How does a small protein grip a surface where oily and polar groups lie side by side? Our target, an Ig-like domain-containing protein from Nocardia, poses that problem. Its aromatic rings and leucines invite burial, but any polar neighbor buried with them needs a hydrogen bond to replace the water it loses.

Here is the target: MIARNTIQGFVVASSAAAAIIAAPGPASAAVTIPPSSATLQVAGSTVTATLTTISSDLPAAQVQCTLLIDGDPQQNELSDRAAAPANFTLSREVAAGDHLAVTYCADYEGDSQTPGTYPTLACAKVSVPAGTVESLPADRCFLPN

And here is our starting minibinder, 84 residues long: MKTETIEMEVKSPSDAFLLILARVQYAIKKFKEEIEKMGGEEAEKAEVKQIFRVTVKEKGKEREIVFTFYVTPDSLEVEIEEEN

Predicted structure:
């Protein structure tokens, strides 16, 4: 017999744009982010996310961050979980051309495997080796194609 | 209903959840675009299903977890199942 754990989980009666429902509505984020806490840079063929002072209001909070390229789970750099507040530097080499780079973080209460919140911290269209970075609003962060 | 299955290898279920987030939010964006073309009551009942099969290698052990996301205009529900 397969052991099955069904989590009815995180359903919120709100706009579908709120998406993954470990957190309530748009104004409620446990991850506390200063405006300059996340930046995306390009050097050569390397895309780098620099995440500074990623913090959380959760008890015994831990945080974890990722750099994701082109919305592809196989093109990622995932940090280890660290006690909040924490800093991360995540880098990935990418093929020549245009890419979508996204970095986002999640917080966790203690050793929970279920995140509290997971806001997108920075999103940009990048070009390598040209080295251009064009910041995008959050609703442009996820690839349609 | 659209169903997509993606396979990945991670160290923990939280890693998988974090990595697939972009794909789910993309599905929501596409879903909103589709329902804006429908209109009426049919759009309010539309649903998208996304399936992620994840191999978790943790402390030298390997197991498979299936994440199923159900997306409607007003909600997101996740179901997590562990398989042998």
């Amino acid at each position: 017999m397969i052991a099955r754990n069904t989590i009815q989980g995180f359903v919120v009666a709100s706009s579908a744009a709120a998406a993954i429902i470990a957190a309530p509505g748009p104004a409620s984020a446990a991850v506390t982010i200063p405006p300059s806490s996340a930046t995306l840079q390009v050097a050569g063929s390397t895309v780098t996310a620099t995440l500074t002072t990623i913090s959380s209001d959760l008890p015994a909070a831990q945080v974890q961050c990722t750099l994701l390229i082109d919305g592809d789970p196989q093109q990622n750099e995932l940090s280890d979980r660290a006690a909040a507040p924490a800093n991360f530097t995540l880098s990935r080499e990418v093929a020549a051309g245009d890419h979508l780079a996204v970095t986002y973080c999640a917080d966790y209460e203690g050793d929970s495997q279920t995140p509290g919140t997971y806001p997108t911290l920075a999103c940009a269209k990048v070009s390598v080796p040209a080295g251009t970075v064009e910041s995008l609003p959050a609703d442009r962060c996820f690839l349609p194609n | 209903m659209k169903t997509e299955t993606i396979e990945m290898e991670v160290k923990s279920p939280s890693d998988a959840f974090l990595l697939i987030l972009a794909r789910v939010q993309y599905a929501i964006k596409k879903f909103k675009e589709e329902i804006e073309k429908m209109g009426g009551e049919e759009a309010e009942k539309a649903e998208v299903k996304q399936i992620f099969r994840v191999t978790v290698k943790e402390k030298g052990k390997e197991r498979e977890i299936v994440f199923t996301f159900y997306v409607t205009p007003d909600s997101l529900e996740v179901e997590i199942e562990e398989e042998n």

All the structures and binding outcomes are computational estimates, and none has been measured. Each candidate carries script-chosen mutations to the best design so far, which I'll call the working design.

## Candidate 1

We begin with Met8→Phe/Glu33→Met/Asp74→Glu. Met8, on the binder's first strand, rests against target Pro73. The other two make no lasting contact.

Checked in silico, this looks like a wash, so we keep the starting design. Phe8 reaches target Gln74 as well as Pro73, but the binder shifts and loses packing on target Tyr108 and Phe142. Gains and losses may cancel.

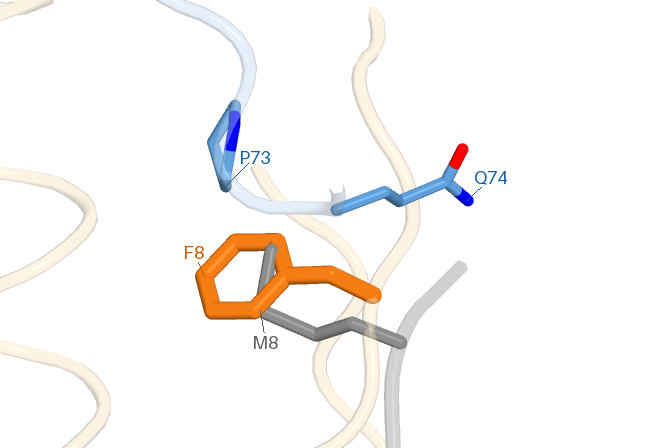
Met8→Phe beside target Pro73 and Gln74, with the old side chain gray, the new one orange and target residues blue. These views use one predicted model apiece and draw its polar contacts as dashes; the description keeps to bonds found in a majority of the models.

## Candidate 2

Next comes Ser14→Leu/Asp15→Phe/Leu76→Asp. On the binder's first helix, Ser14 hydrogen-bonds to target Gln113 and Asp15 to target Gln64. Leu76, on its fourth strand, touches target Ala19 and Ile20.

With these mutations, the binder is predicted to bind less strongly, and we drop them. No reliable pose emerges. Removing hydrogen-bonding groups could hurt, as could placing a charge against a nonpolar patch.

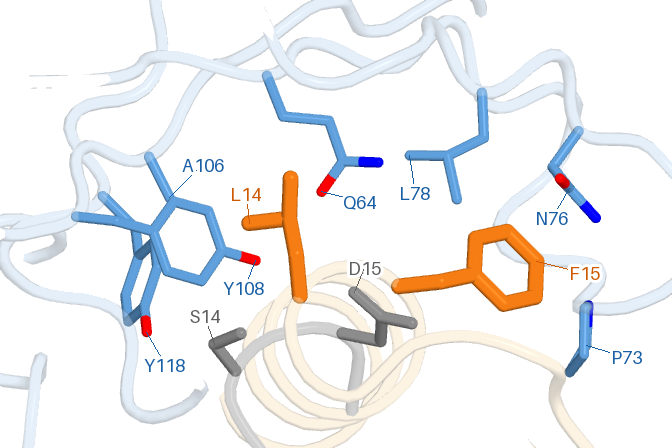
Ser14→Leu/Asp15→Phe, with target residues including Gln64, Leu78 and Tyr108.

## Candidate 3

Let's talk about Lys30→Gln/Val78→Leu/Ile80→Arg. Lys30 has no steady partner. On the fourth strand, Val78 grazes target Ile7, Gly9 and Phe10, while Ile80 leans on that same Ile7.

Predicted binding hardly changes, and the working design stays. The binder sits differently, though: Arg80 bonds to the backbone of target Gln113, and Leu78 brushes target Pro115 and Tyr118. Apparently we have traded one arrangement for a comparable one.

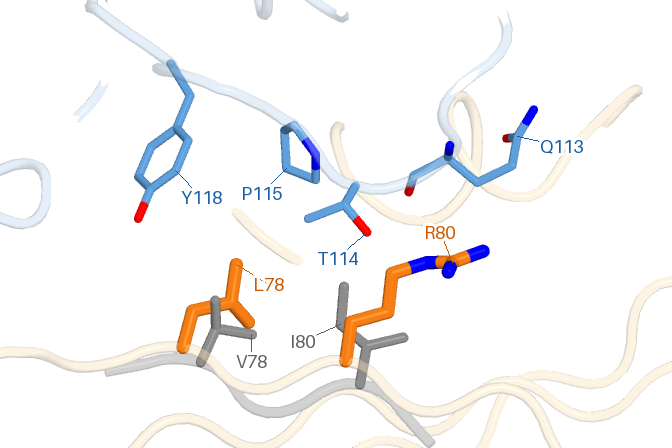
Val78→Leu/Ile80→Arg near target Gln113, Pro115 and Tyr118, with the old binder laid onto the new pose.

## Candidate 4

Now take Asp15→Trp/Leu76→Met/Ile80→Gln. Asp15 meets target Gln64 and Leu78, Leu76 meets target Ala19 and Ile20, and Ile80 meets target Ile7.

In this variant, modelled recognition is poorer, so we set it aside. There is no trustworthy pose to inspect. A bulky ring at position 15 may fit badly, but both candidates that put one there also alter Leu76, so we cannot assign blame.

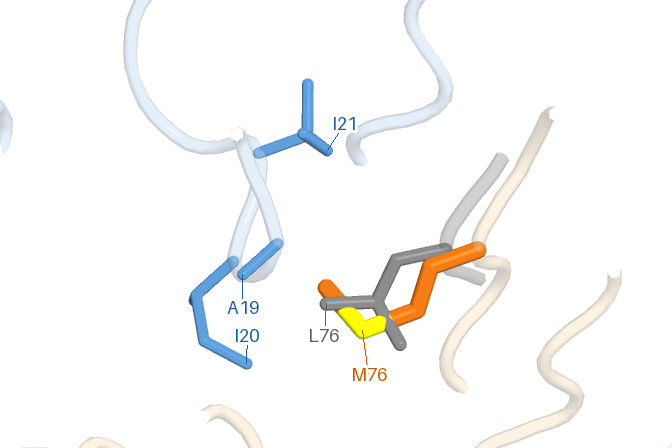
Leu76→Met near target Ala19, Ile20 and Ile21, with the variant laid onto the earlier design's pose.

## Candidate 5

Asp15→Ser/Phe17→Leu/Gln25→Glu lies wholly on the first helix. Asp15 bonds to target Gln64, Phe17 covers target Pro115 and Tyr118, and Gln25 touches target Phe142.

Our annotation reads: expected to bind about the same, and not adopted. Ser15 keeps the hydrogen bond, suggesting that the charge there is dispensable. Leu17 scarcely reaches the target, a loss perhaps offset by Glu25 bonding to target Tyr118.

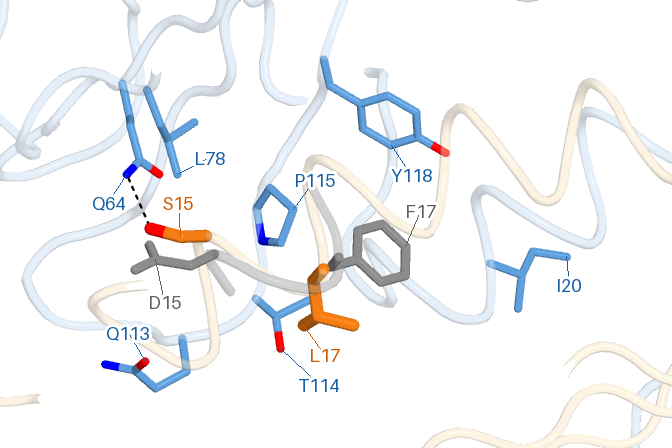
Asp15→Ser/Phe17→Leu, with target residues including Gln64, Leu78, Pro115 and Tyr118.

## Candidate 6

Consider Met8→Phe/Leu21→His/Val78→Gly. Met8 touches target Pro73, the helix residue Leu21 lies against target Tyr104 and Tyr118, and Val78 makes only glancing contact.

Computationally, this looks like an upgrade, and it becomes the working design. Phe8 and His21 keep their predecessors' partners, Gly78 skims target Ile21, and the shifted binder brings its Leu18 onto target Tyr118. Histidine's polar ring may suit tyrosine neighbors, but no single mutation can take the credit.

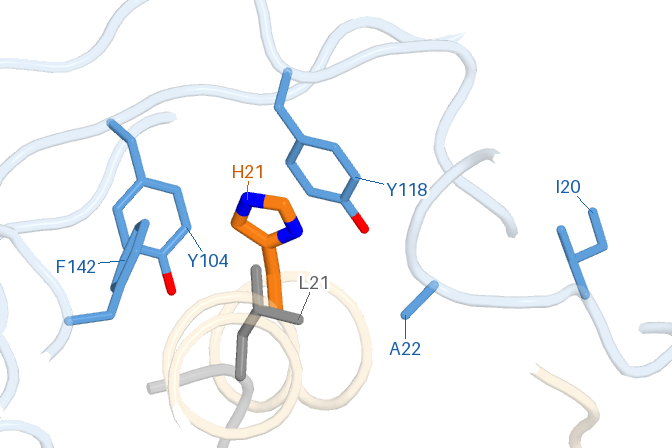
Leu21→His among target Ile20, Tyr104, Tyr118 and Phe142.

## Candidate 7

Here is a single mutation, Arg23→Ser. This helix arginine currently just grazes target Gly71.

If we make the swap, predicted binding is about as strong as before, so arginine stays. Ser23 bonds to the backbone of target Gly71 and touches target Pro73, while binder Tyr26 and Phe52 gain packing on that loop. The contacts don't explain why no benefit follows.

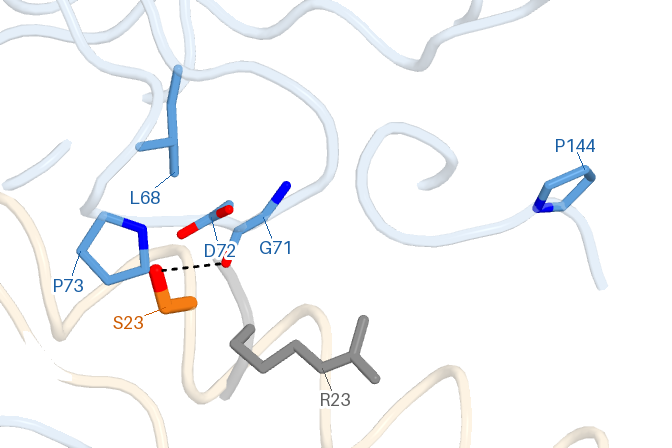
Arg23→Ser beside target Leu68, Gly71, Asp72 and Pro73.

## Candidate 8

Let's turn to Glu7→Gln. Glu7, on the first strand, uses its backbone to hydrogen-bond with target Gln74.

The mutation hurts computed binding, and we leave it behind. Gln7 has no persistent contact. Since glutamine offers the same backbone, the effect is presumably indirect, with the lost charge perhaps changing how the strand sits.

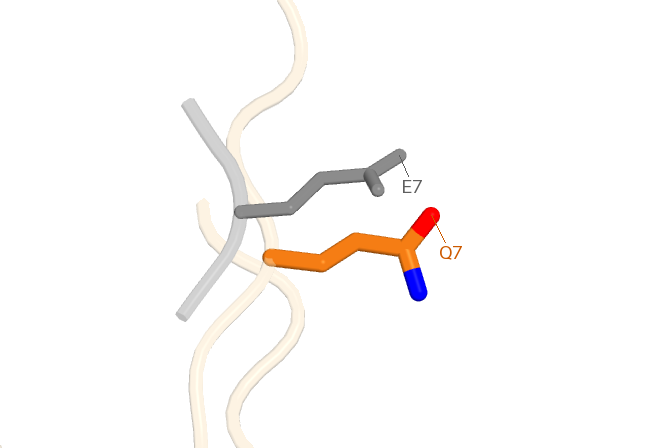
Glu7→Gln, with no target residue close enough to be drawn.

## Candidate 9

Now we have Phe17→Lys/Ala22→Gly/Gly40→Glu. Phe17 rests on target Thr114 and Pro115. Ala22 touches target Tyr104 and Phe142, its backbone bonding to the tyrosine. Gly40, in the second helix, has no regular partner.

In this variant, predicted recognition is better, and all three mutations go forward. Lys17 makes only light contact, Glu40 makes none that lasts, and Gly22 keeps the backbone bond. Binder Lys29 also reaches target Cys141. Losing a methyl group may let the helix settle more comfortably, though this candidate doesn't isolate that effect.

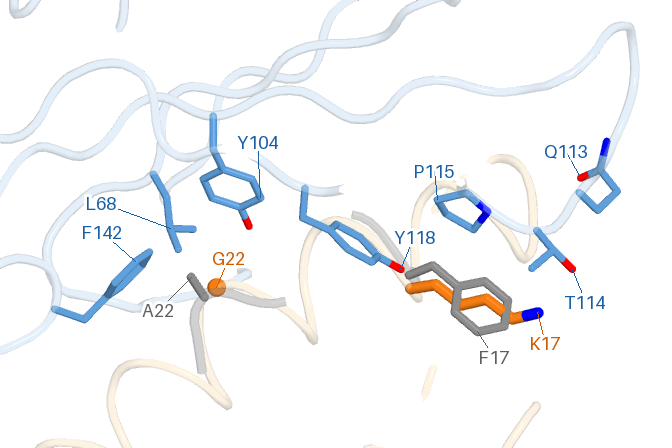
Phe17→Lys/Ala22→Gly, with target residues including Tyr104, Thr114, Pro115 and Phe142.

## Candidate 10

Ile35→Leu changes a first-helix residue with no consistent hold on the target.

We can annotate this one as no real difference in expected binding, and keep isoleucine. The pose shifts and binder Lys29 leaves target Cys141, but Leu35 finds no partner either, which probably explains why exchanging these isomers matters little.

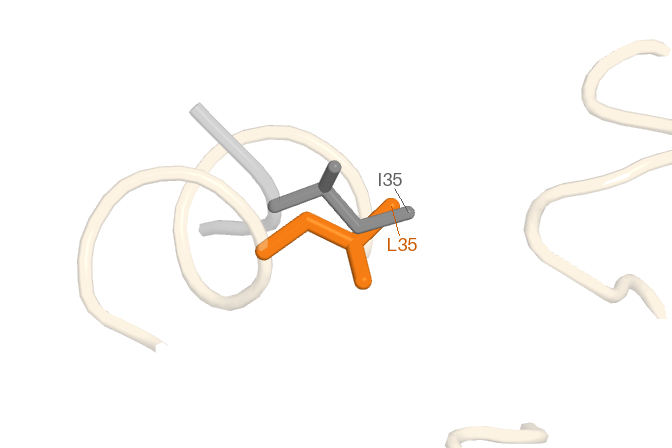
Ile35→Leu, with no target residue near enough to appear.

## Candidate 11

Arg23→Ser returns, on the current working design. Here Arg23 already bonds to the backbone of target Gly71 and presses against target Pro73.

Checked in silico, it looks like a large upgrade, and we adopt it. Ser23 keeps those contacts while the binder shifts. Its Ser14 gains a hydrogen bond to target Gln113, its His21 bonds to the backbone of target Ile20, and its Phe52 meets target Pro73.

Why does the same mutation fare differently now? Perhaps a short serine lets the helix seat well only once its neighbor is glycine, although Lys17 and Glu40 are also new since the earlier attempt.

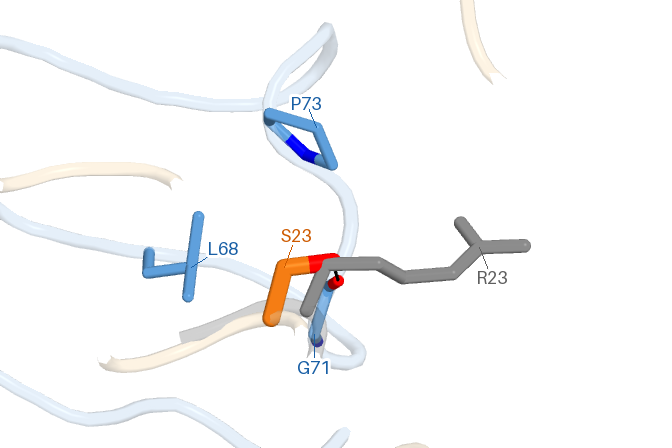
Arg23→Ser near target Leu68, Gly71 and Pro73, with the old binder laid onto the new pose.

## Candidate 12

Gly22→Ala restores a methyl group where the binder's backbone bonds to target Tyr104.

If we put it back, the binder is predicted to bind far less strongly, so glycine stays. Ala22 touches target Leu68 and Pro73, but the backbone bond disappears, as does the bond from binder Ser14 to target Gln113. Alanine generally stabilizes helices better than glycine, yet here, alongside Ser23, its methyl seems to wedge the helix out of position.

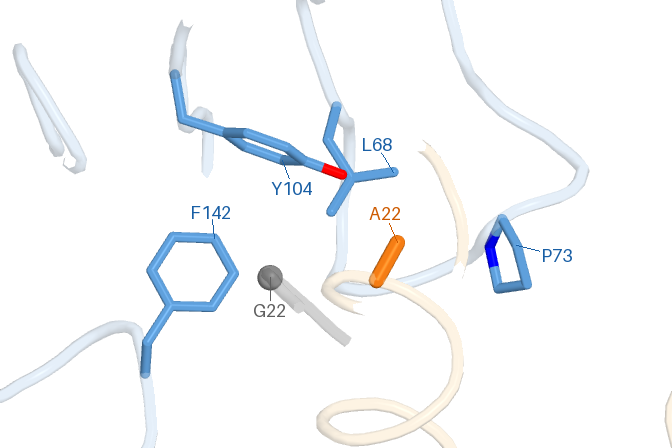
Gly22→Ala among target Leu68, Pro73, Tyr104 and Phe142.

## Candidate 13

Let's talk about Leu19→Ile/Phe67→Trp/Phe69→Leu. Leu19 lies against target Thr66 and Asn76, its backbone bonding to target Tyr104. On the third strand, Phe67 and Phe69 cover target Ile20 and Ile21, respectively.

This hurts modelled binding badly, and we discard it. Ile19 touches target Pro73 and Asn76 but loses the bond, Trp67 merely brushes target Ile7, and Leu69 loses contact. Either branching near the helix backbone or uncovering the target's isoleucines could be responsible.

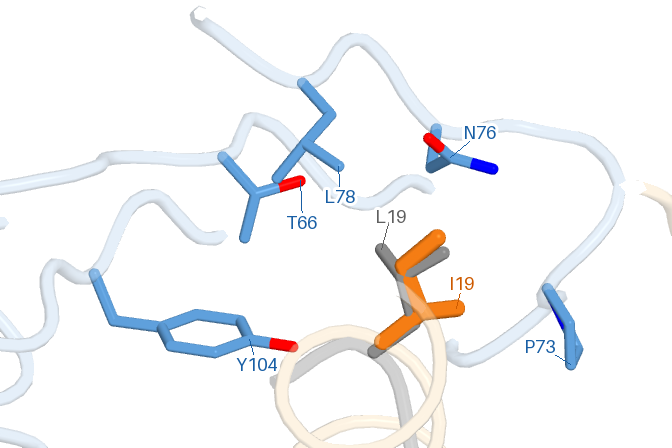
Leu19→Ile near target Thr66, Pro73, Asn76 and Tyr104.

## Candidate 14

Next is Ser23→Met. The serine sits against target Pro73 and bonds to the backbone of target Gly71.

In the methionine variant, computed recognition is far poorer, so we retain serine. Met23 still touches the proline, but the hydrogen bond is gone and binder Ser14 lets go of target Gln113. A long side chain with no hydrogen-bond donor probably suits this loop poorly, whereas arginine can at least donate.

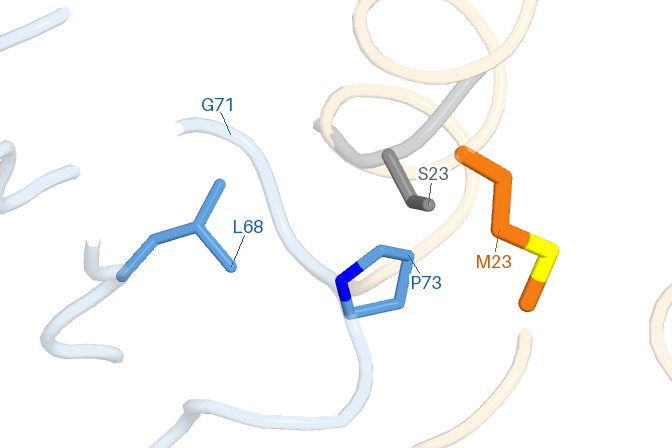
Ser23→Met beside target Leu68, Gly71 and Pro73.

## Candidate 15

Take Leu19→Met/Ile20→Leu/Lys29→Arg, all on the first helix. Leu19 contacts target Thr66, Asn76 and Tyr104. The binder's Ile20 meets the target's own Ile20, and Lys29 lies along target Phe142 and Leu143.

The annotation here is much weaker predicted binding, so nothing carries forward. Met19 keeps its backbone bond but trades target Thr66 for Leu78, and Leu20 disengages. Arg29 bonds to the backbone of target Asp139 while giving up target Leu143. These mutations preserve chemical character, so altered shape is a plausible cause.

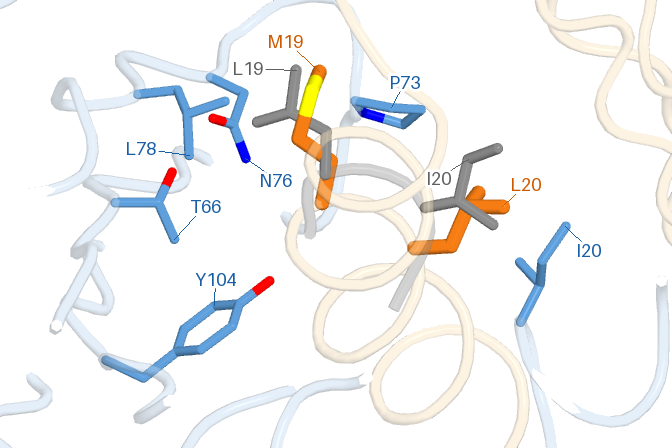
Leu19→Met/Ile20→Leu, with target residues including Ile20, Thr66, Asn76 and Leu78.

## Candidate 16

Now consider His21→Pro. The histidine nestles against target Tyr104 and Tyr118 and bonds to the backbone of target Ile20.

In silico, this looks like a steep downgrade, and histidine remains. Pro21 still touches the tyrosines, but the hydrogen bond is lost and the pose moves. Proline also lacks a backbone NH, so it may well distort the helix.

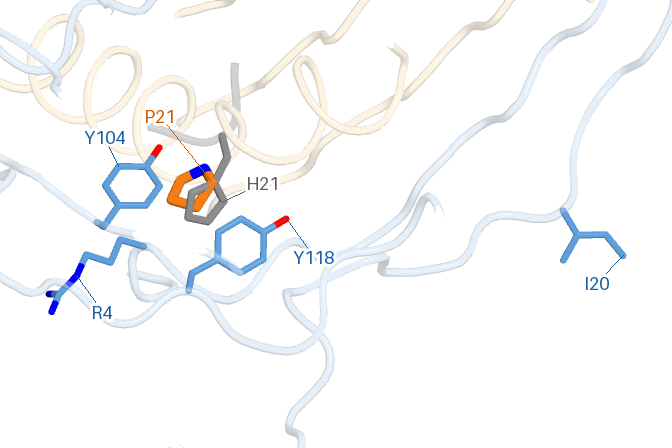
His21→Pro near target Arg4, Ile20, Tyr104 and Tyr118.

## Candidate 17

Tyr26→Thr changes a helix residue that spans target Asp70, Gly71, Leu100 and Phe142.

If we make this mutation, expected binding is far weaker, so we keep tyrosine. Thr26 holds on only to target Phe142, and binder Phe52 and Leu76 lose packing as the pose shifts. Threonine is probably too short to bridge this patch.

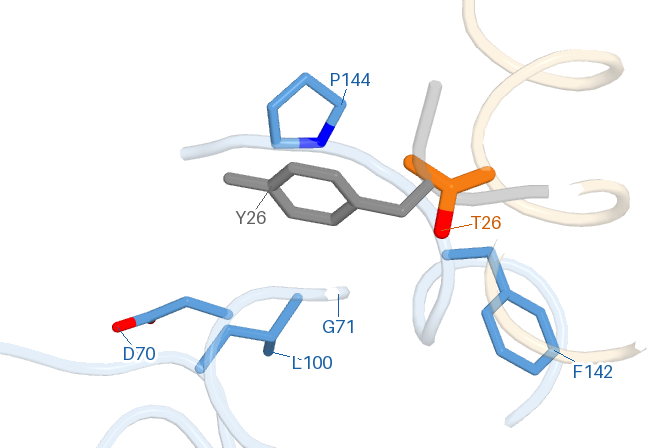
Tyr26→Thr among target Asp70, Gly71, Leu100 and Phe142.

## What this target wants

The best design overall is candidate 11, predicted to bind far better than the start, with a confidently modelled interface. It carries Met8→Phe/Phe17→Lys/Leu21→His/Ala22→Gly/Arg23→Ser/Gly40→Glu/Val78→Gly.

Here is its sequence: MKTETIEFEVKSPSDAKLLIHGSVQYAIKKFKEEIEKMGEEEAEKAEVKQIFRVTVKEKGKEREIVFTFYVTPDSLEGEIEEEN

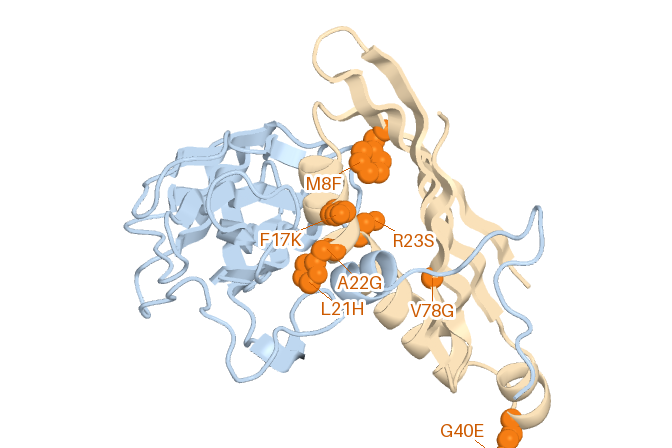
The whole final complex, with the target pale blue, the binder pale orange and side chains that differ from the start as orange spheres.

The predictions favor a binder whose first helix carries most of the interface, with small residues at its center: glycine at 22 against target Tyr104, and serine at 23 bonding to the backbone of target Gly71. Larger side chains flank them. His21 combines ring packing with a hydrogen bond, and Tyr26 stretches from the target's loop to its Phe142. Single mutations support all four choices.

With less direct evidence, the models favor leucines at 18 and 19, small hydrogen-bonding residues at 14 and 15, and nonpolar cover for target Ile20 and Ile21 from binder positions 20, 67, 69 and 76. On the first strand, they prefer glutamate to glutamine at 7.

They argue against added bulk at 22 or 23, proline at 21 and a short side chain at 26, and more tentatively against large rings at 15 or a charge at 76. Above all, they favor leaving the middle of the helix room to lie close to the target.